# Editing a minibinder against the glycine cleavage system transcriptional repressor

An arginine on a target helix stood out in this site, a positive charge among nonpolar strand residues and loops with exposed backbone. The target was the glycine cleavage system transcriptional repressor from Gammaproteobacteria, and the binder was a helical miniprotein of 63 residues. Every structure and binding outcome here was computed, and nothing was measured.

Target sequence: MNYLVVCALGEKQPGIVYELSKLASQTGCNIVESRMTTMGREFSLMMLLQGEWNALAKMEHQVPVVATRLGLTTMIKRTTEAAPQADAIPYRLQITAKDNPGIIGDIAEFLAEHQIPIIELNSDSFTPPHSGTAMVRLTLVIHVPGHARIADLREEFTNFCDDRNLDAIMEPYGQIV

Starting binder: SAAELQRAFEQRMREVEQARREGVISDELAGGFKNNLESAQPNPRDLAFLIQFIKQQLEEARQ

Backbone model:
Amino acid sequence: MNYLVVCALGEKQPGIVYELSKLASQTGCNIVESRMTTMGREFSLMMLLQGEWNALAKMEHQVPVVATRLGLTTMIKRTTEAAPQADAIPYRLQITAKDNPGIIGDIAEFLAEHQIPIIELNSDSFTPPHSGTAMVRLTLVIHVPGHARIADLREEFTNFCDDRNLDAIMEPYGQIV
Amino acid sequence: SAAELQRAFEQRMREVEQARREGVISDELAGGFKNNLESAQPNPRDLAFLIQFIKQQLEEARQ
């Protein structure tokens, strides 16, 4: 099967998802996966498309035309289906701390040293009404290799967080079918 | 219940070892699964999750 990734960035406006979905349908591509969000004044979208080689070629040629009309910056890449991660155990990390520079980098370094990929990372700022102190909540989805000792990882993560005064939870994540 | 969880744990441990003997999974992966099952026993949520996760992994490996 042939796959195409389309990324789009631009000012938020109604109908962007509709226009790009319509284009995919008209070219004969199927949207396998998509993610859209807003950040600041910008809108971003990432779509994984599947289709015959000629359908994806039409999409590659027509996306820039639609993007110009909608004022979008786009990137397009031919790609393949993701390799299965058959023995990766999904965990969620949830960290709450005073907002300070370097927290995300420190956590990423810890995980990289343990050879654990980060699958998702979300951060949200908030200010508790009582304290007035700016806080951050980080939510990560990680894949722990099946051969790794989870209890050791949990202990090391707890020590890492304690050393930095981070309030953290590590728990299994996802649905079991 | 705790008794049901204990029985499921014991069954999954046997199934992991059988899969290792049959060559369905590597010695390294089987060792990891067993260690993680044993270490999760004090935490019923982690244990229940791992019991089901490993079941699905063994089923996929046999296909």
């Amino acid at each position: 099967m042939n796959y195409l990734v389309v990324c789009a960035l631009g000012e938020k406006q109604p109908g962007i998802v509709y226009e790009l979905s319509k284009l995919a349908s008209q070219t004969g591509c199927n949207i396998v996966e998509s993610r859209m969000t807003t950040m600041g004044r910008e809108f971003s979208l990432m779509m994984l498309l599947q289709g015959e080689w000629n359908a994806l070629a039409k999409m590659e040629h027509q996306v820039p035309v639609v993007a110009t009309r909608l004022g979008l910056t786009t990137m397009i890449k031919r790609t393949t289906e993701a390799a299965p991660q058959a023995d990766a155990i999904p965990y969620r990390l949830q960290i709450t701390a005073k907002d300070n520079p370097g927290i995300i980098g420190d956590i990423a370094e810890f995980l990289a040293e343990h050879q654990i990929p980060i699958i998702e990372l979300n951060s949200d700022s908030f200010t508790p009404p009582h304290s007035g102190t700016a806080m951050v909540r980080l939510t990560l989805v990680i894949h722990v290799p099946g051969h790794a000792r989870i209890a050791d990882l949990r202990e090391e993560f707890t020590n890492f967080c304690d050393d930095r005064n981070l309030d953290a939870i590590m728990e299994p994540y996802g649905q079991i079918v | 219940s705790a008794a049901e969880l204990q029985r499921a744990f014991e069954q999954r441990m046997r199934e992991v070892e059988q899969a290792r003997r049959e060559g369905v999974i590597s010695d390294e992966l089987a060792g990891g699964f067993k260690n993680n099952l044993e270490s999760a026993q004090p935490n019923p949520r982690d244990l229940a999750f791992l019991i089901q996760f490993i079941k699905q992994q063994l089923e996929e490996a046999r296909q």

In the starting model, binder helix 2 lay along the target loop from G146 to R149. Helix 3 covered target I89, P90 and P172, and its D46 paired with the arginine, target R154. Below, positions up to 63 refer to the binder and higher ones to the target. Each edit was made on the best design so far, called the template, and compared with it.

## Round 1: Q56V

Q56V left predicted binding unchanged. On helix 3, glutamine and valine both rested against target I176, which suggested that the amide added little to this contact. The starting design remained the template.

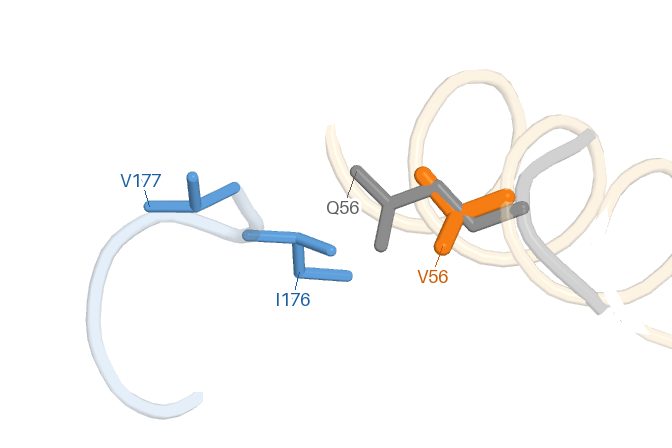
Q56V beside target I176 and V177, with the old side chain in gray, the new one in orange and target residues in blue. In every panel, a dashed line is a polar contact in that particular model; the description keeps to bonds found in a majority of the models.

## Round 2: Q57E

Q57E had no appreciable predicted effect. Glutamate is close to glutamine in shape, and it kept the contact between helix 3 and target A86. The added charge found no partner, and the edit was not kept.

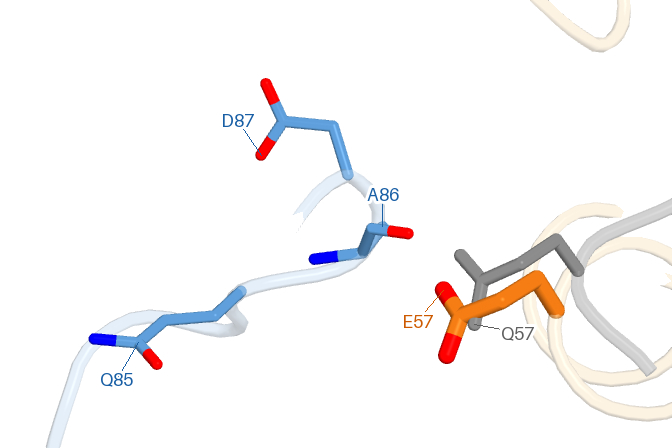
Q57E with target Q85, A86 and D87.

## Round 3: N36S

With N36S, predicted binding was stronger. The helix 2 asparagine had touched target I150 and hydrogen-bonded to the backbone of G146, A148 and I150. Serine kept only the bond to G146 and leaned against H147.

Its neighbors took over: binder N35 bonded to target R149, while S39 met R149 and bonded to the I150 backbone. Binder E28 and L29 lost their contacts. The smaller side chain may have let this stretch of helix settle more comfortably along the loop. N36S entered the template.

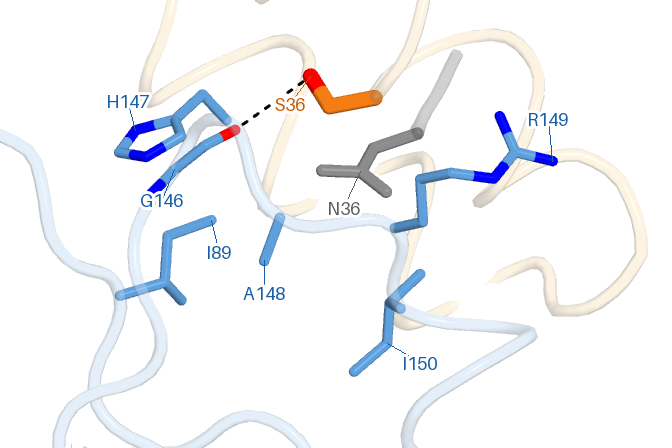
N36S with target I89 and the segment from G146 to I150.

## Round 4: Q57R

Q57R improved predicted binding. In the template, the glutamine lay against target D87, whereas arginine reached A86 and hydrogen-bonded to its backbone. Binder L29 and F33 also gained contacts on that loop, although S36 lost its hold on target G146 and H147, and N35 its packing against R149.

Since glutamate had been harmless here, arginine's reach and hydrogen-bond donors seemed a likelier explanation than charge alone. The template became N36S+Q57R.

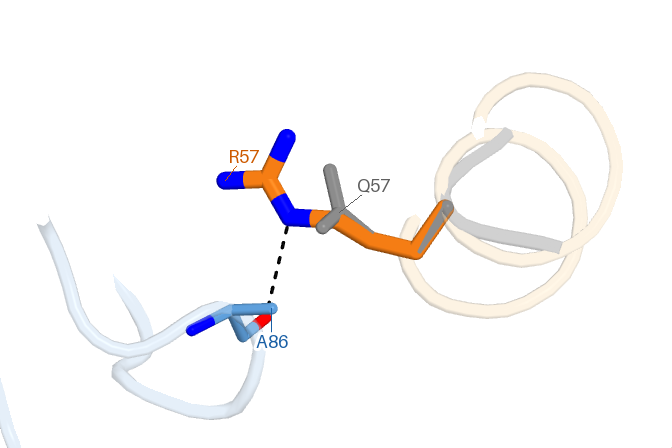
Q57R beside target A86, with the old binder laid onto the new pose.

## Round 5: A40T

A40T was strongly disfavored by the calculation. Alanine on helix 2 had only grazed target I150, and threonine pressed against it. That contact alone did not explain so large a loss, but a branched side chain may have crowded a narrow gap. A40 stayed.

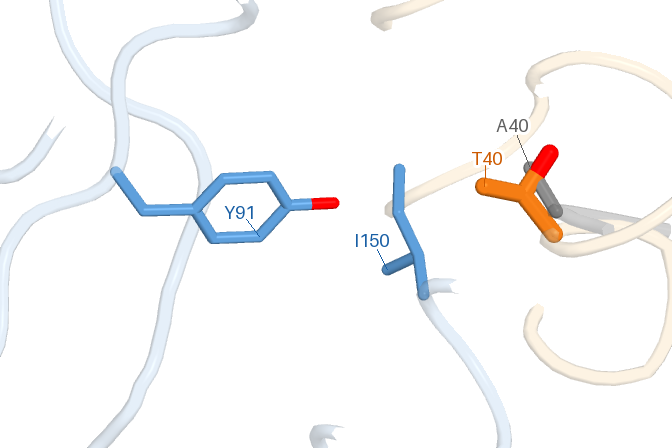
A40T with target Y91 and I150.

## Round 6: R45K

The predicted effect of R45K was negative. Lysine preserved the salt bridge from helix 3 to target E171, but lay against P172 where arginine had lain against E171. Binder L29 left target A86 and D87, and N35 lost its bond to G146, while S36 regained G146 and H147 and N35 met R149. Keeping the charge was apparently not enough to keep the fit, and R45 was retained.

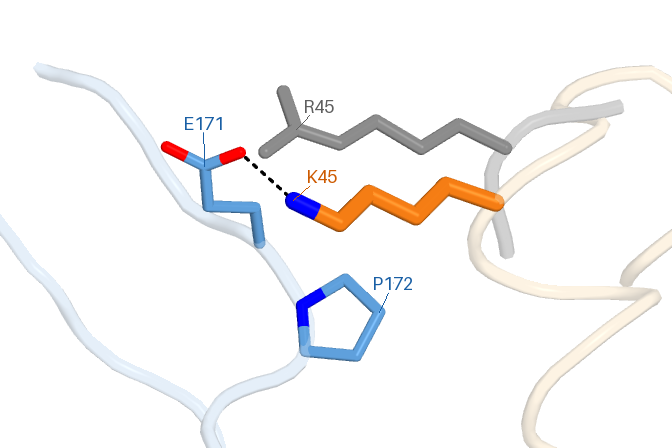
R45K with target E171 and P172.

## Round 7: D46V

D46V made predicted binding much weaker. The helix 3 aspartate had formed a salt bridge with target R154 and had both touched and hydrogen-bonded to Y91. Valine can supply neither polar interaction, which probably accounted for the loss, though the variant could not be placed reliably on the target. The edit was dropped.

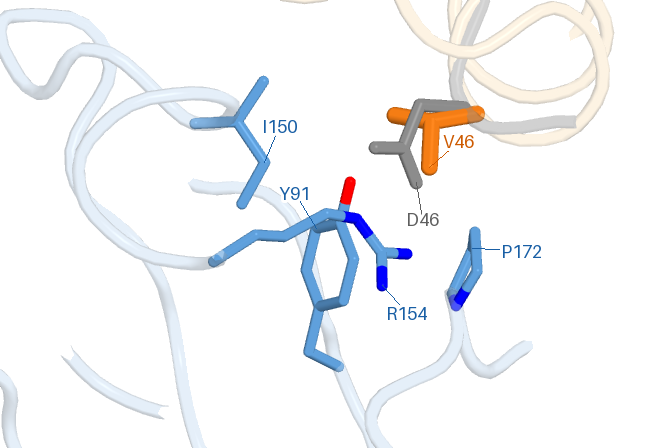
D46V laid onto the template's pose, with target Y91, I150, R154 and P172.

## Round 8: A40Q

With A40Q, predicted binding was sharply reduced. Alanine had just brushed target I150, and the glutamine variant gave no dependable pose from which to read new contacts. Together with threonine, it suggested a shortage of room at this point on helix 2. The template stood.

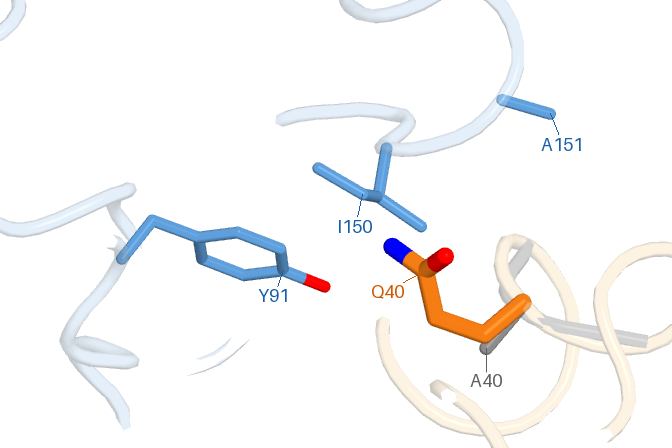
A40Q laid onto the template's pose, with target Y91, I150 and A151.

## Round 9: L29E

L29E weakened predicted binding. Leucine on helix 2 had covered target A86 and D87, but glutamate retained only A86. Repulsion from the D87 carboxylate may have added to the loss of leucine's fit. L29 was kept.

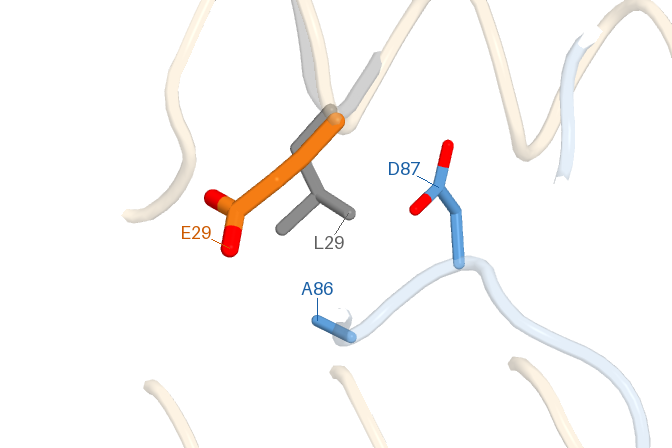
L29E with target A86 and D87.

## Round 10: S36Y

The calculation strongly disfavored S36Y. Serine had made only glancing contact with target D87, I89 and G146. Tyrosine lay against these as well as P145 and I150, and hydrogen-bonded to the backbone of D87, V144, P145 and G146. Binder S39 gained a backbone bond to target A151, while N35 lost its grip on H147.

A richer set of contacts therefore did not mean a better design. As with asparagine, extra bulk here may have hindered the seating of helix 2. Serine stayed.

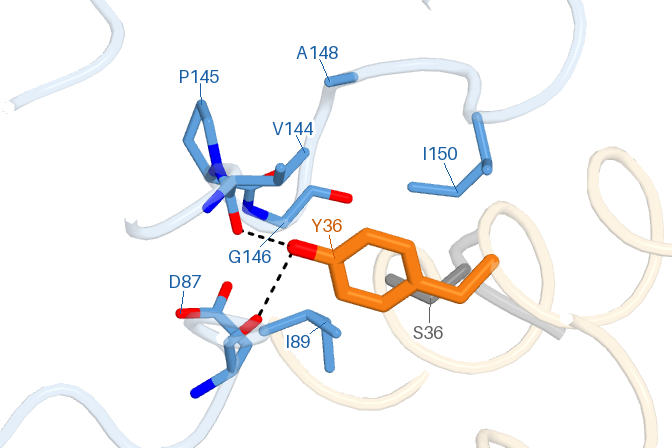
S36Y among target D87, I89, V144, P145, G146, A148 and I150.

## Round 11: L29Y

Predicted binding was reduced by L29Y. Where leucine had rested on target A86 and D87, tyrosine scarcely reached D87, and binder N35 no longer packed against H147. Neither an acid nor an aromatic ring seemed to match leucine's fit to this loop, and the template did not change.

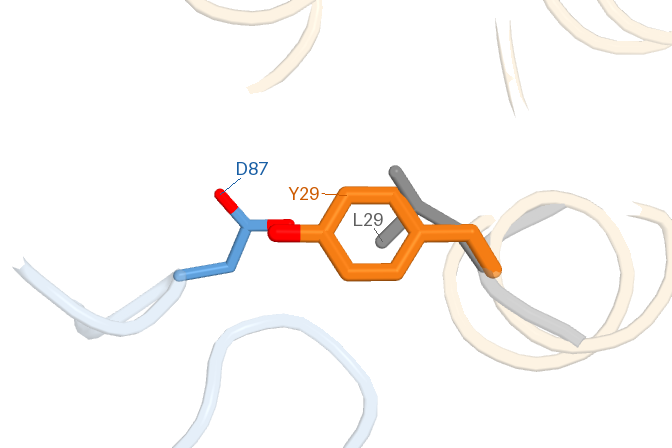
L29Y beside target D87, with the old binder laid onto the new pose.

## Round 12: A40L

A40L had a negative predicted effect. Leucine made fuller contact with target I150 than alanine had, and the binder shifted. Binder E28, L29 and N35 picked up target H147, G146 and R149 respectively, but L29 lost A86, F33 lost D87, and N35 lost its bond to G146.

The cost was smaller than for threonine or glutamine, perhaps because a nonpolar side chain suited I150 better. Alanine still outperformed all three and was retained.

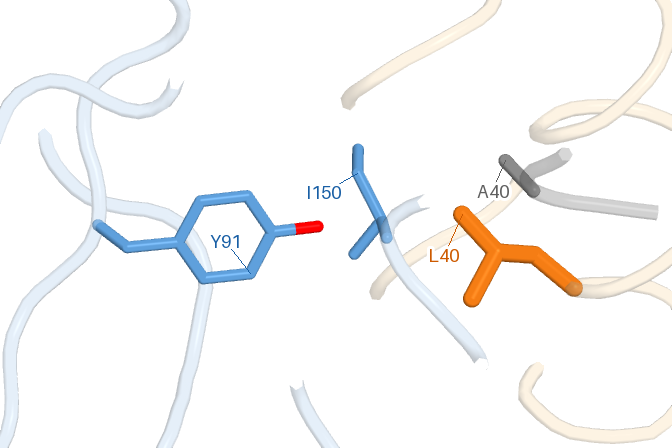
A40L with target Y91 and I150.

## Round 13: F53K

After F53K, predicted binding was far weaker. The helix 3 phenylalanine had covered target I89 and P90, and no trustworthy pose emerged with lysine. A flexible, charged side chain was presumably a poor substitute for a ring on this nonpolar patch. The edit was discarded.

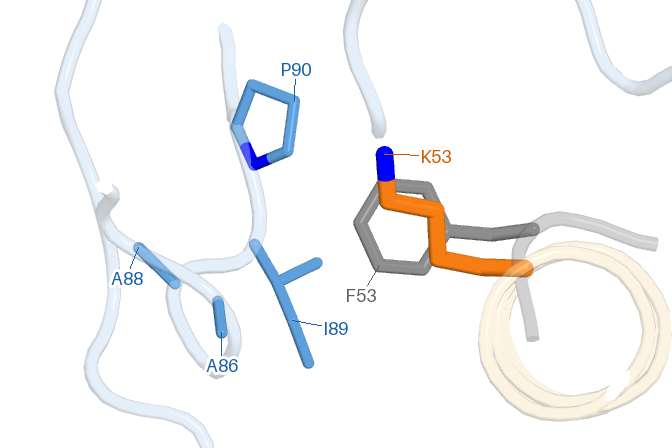
F53K with target A86, A88, I89 and P90.

## Round 14: F49W

F49W greatly reduced predicted binding. Phenylalanine on helix 3 had nestled among target I89, P172, Y173 and I176, whereas the tryptophan variant's placement was uncertain. The larger indole may not have fitted that space, despite being aromatic. F49 remained.

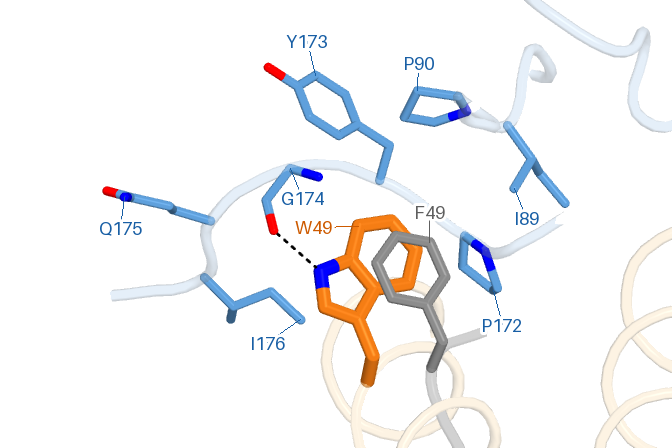
F49W with target I89, P90 and the segment from P172 to I176.

## Round 15: G32N

G32N made predicted binding much stronger. Glycine on helix 2 had hardly reached target D87 and G146. Asparagine lay against both and hydrogen-bonded to D87. Binder S36 also recovered its bond to the G146 backbone, while N35 gave up packing against H147.

The amide appeared to fill a gap between the two target loops while offering a donor to the aspartate. Replacing glycine may also have steadied the helix. The template became G32N+N36S+Q57R.

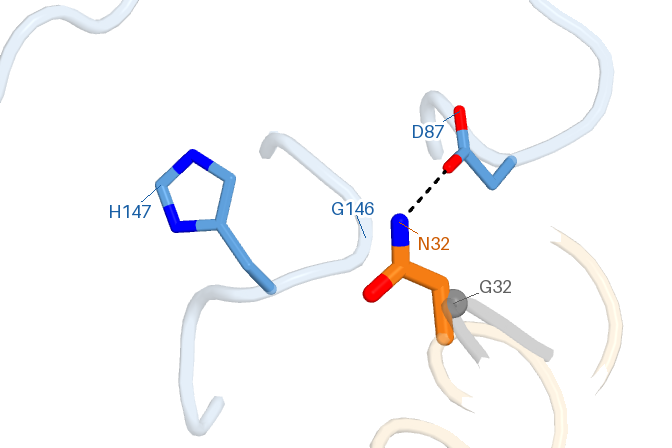
G32N with target D87, G146 and H147.

## Round 16: R62Y

Predicted binding was essentially unchanged by R62Y. Near the end of helix 3, neither side chain held a lasting contact with the target, which probably explained the indifference. The edit was not carried forward.

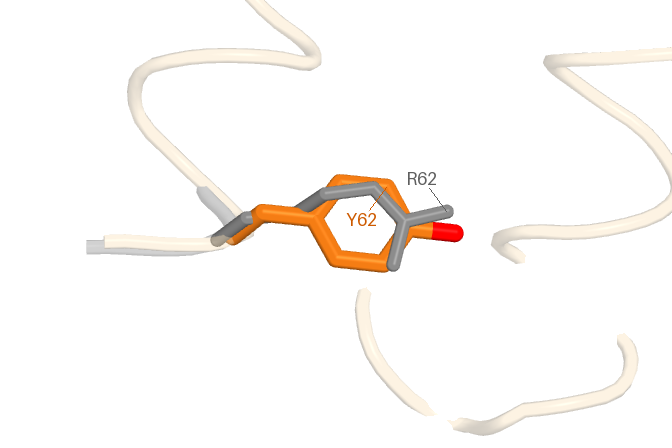
R62Y, with no target residue close enough to be drawn.

## Round 17: F49M

The predicted effect of F49M was strongly negative. Methionine kept target I89, P172 and I176 but missed P90 and Y173, which the ring had also covered. Binder N32 lost its bond to target D87 and L29 left that loop, and new contacts from S36, S39 and D46 did not compensate.

With tryptophan also disfavored, the pocket seemed to suit phenylalanine's particular size and flat shape. The template kept F49.

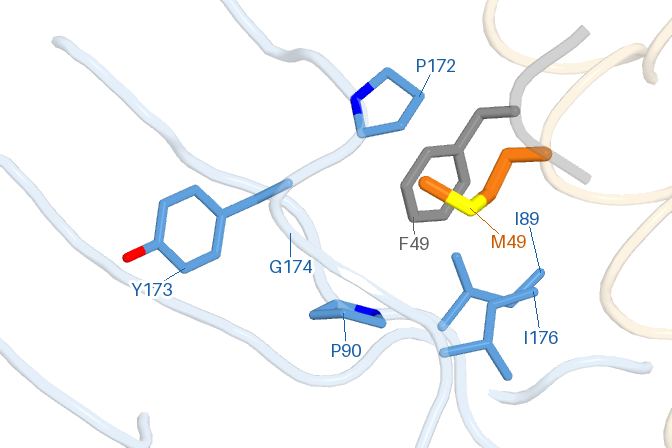
F49M with target I89, P90, P172, Y173, G174 and I176.

## Round 18: K34M

K34M was neutral in the calculation. This helix 2 position made no consistent contact with the target as either lysine or methionine, so the charge appeared to play little part at the interface. K34 stayed.

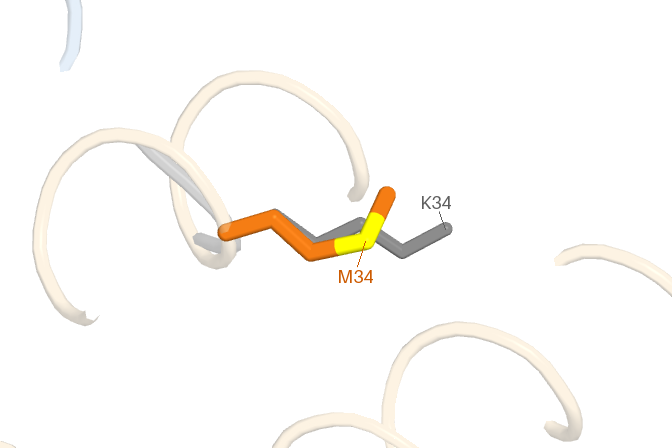
K34M, with no target residue near enough to be shown.

## The final design

The best design was G32N+N36S+Q57R. Its predicted binding was much stronger than that of the starting binder, and its interface was modelled with confidence.

Final binder: SAAELQRAFEQRMREVEQARREGVISDELAGNFKNSLESAQPNPRDLAFLIQFIKQRLEEARQ

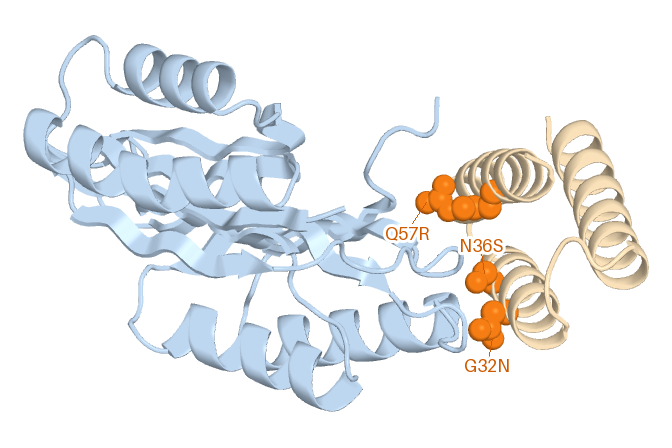
The whole final complex, with the target in pale blue, the binder in pale orange and the side chains that differ from the start as orange spheres.

## What the predictions favored for this target

On helix 3, the predictions favored phenylalanine at 49 and 53, covering target I89 and P90, with F49 extending to P172, Y173 and I176. Charged residues flanked this nonpolar core: aspartate at 46 for target R154 and Y91, arginine at 45 for E171, and arginine at 57 for the A86 backbone.

On helix 2, they favored compact polar side chains facing the loops: asparagine at 32 for target D87, and serine at 36 for the G146 backbone. N35 and S39 bonded along target G146 to I150, though neither was varied. Leucine was preferred at 29, against target A86 and D87.

The changes to avoid were bulk at 36 or 40, an acid or aromatic ring at 29, a nonpolar residue at 46 and a charge at 53. Even the conservative R45K, F49W and F49M weakened predicted binding, whereas the edits tried at 34, 56 and 62 made little difference.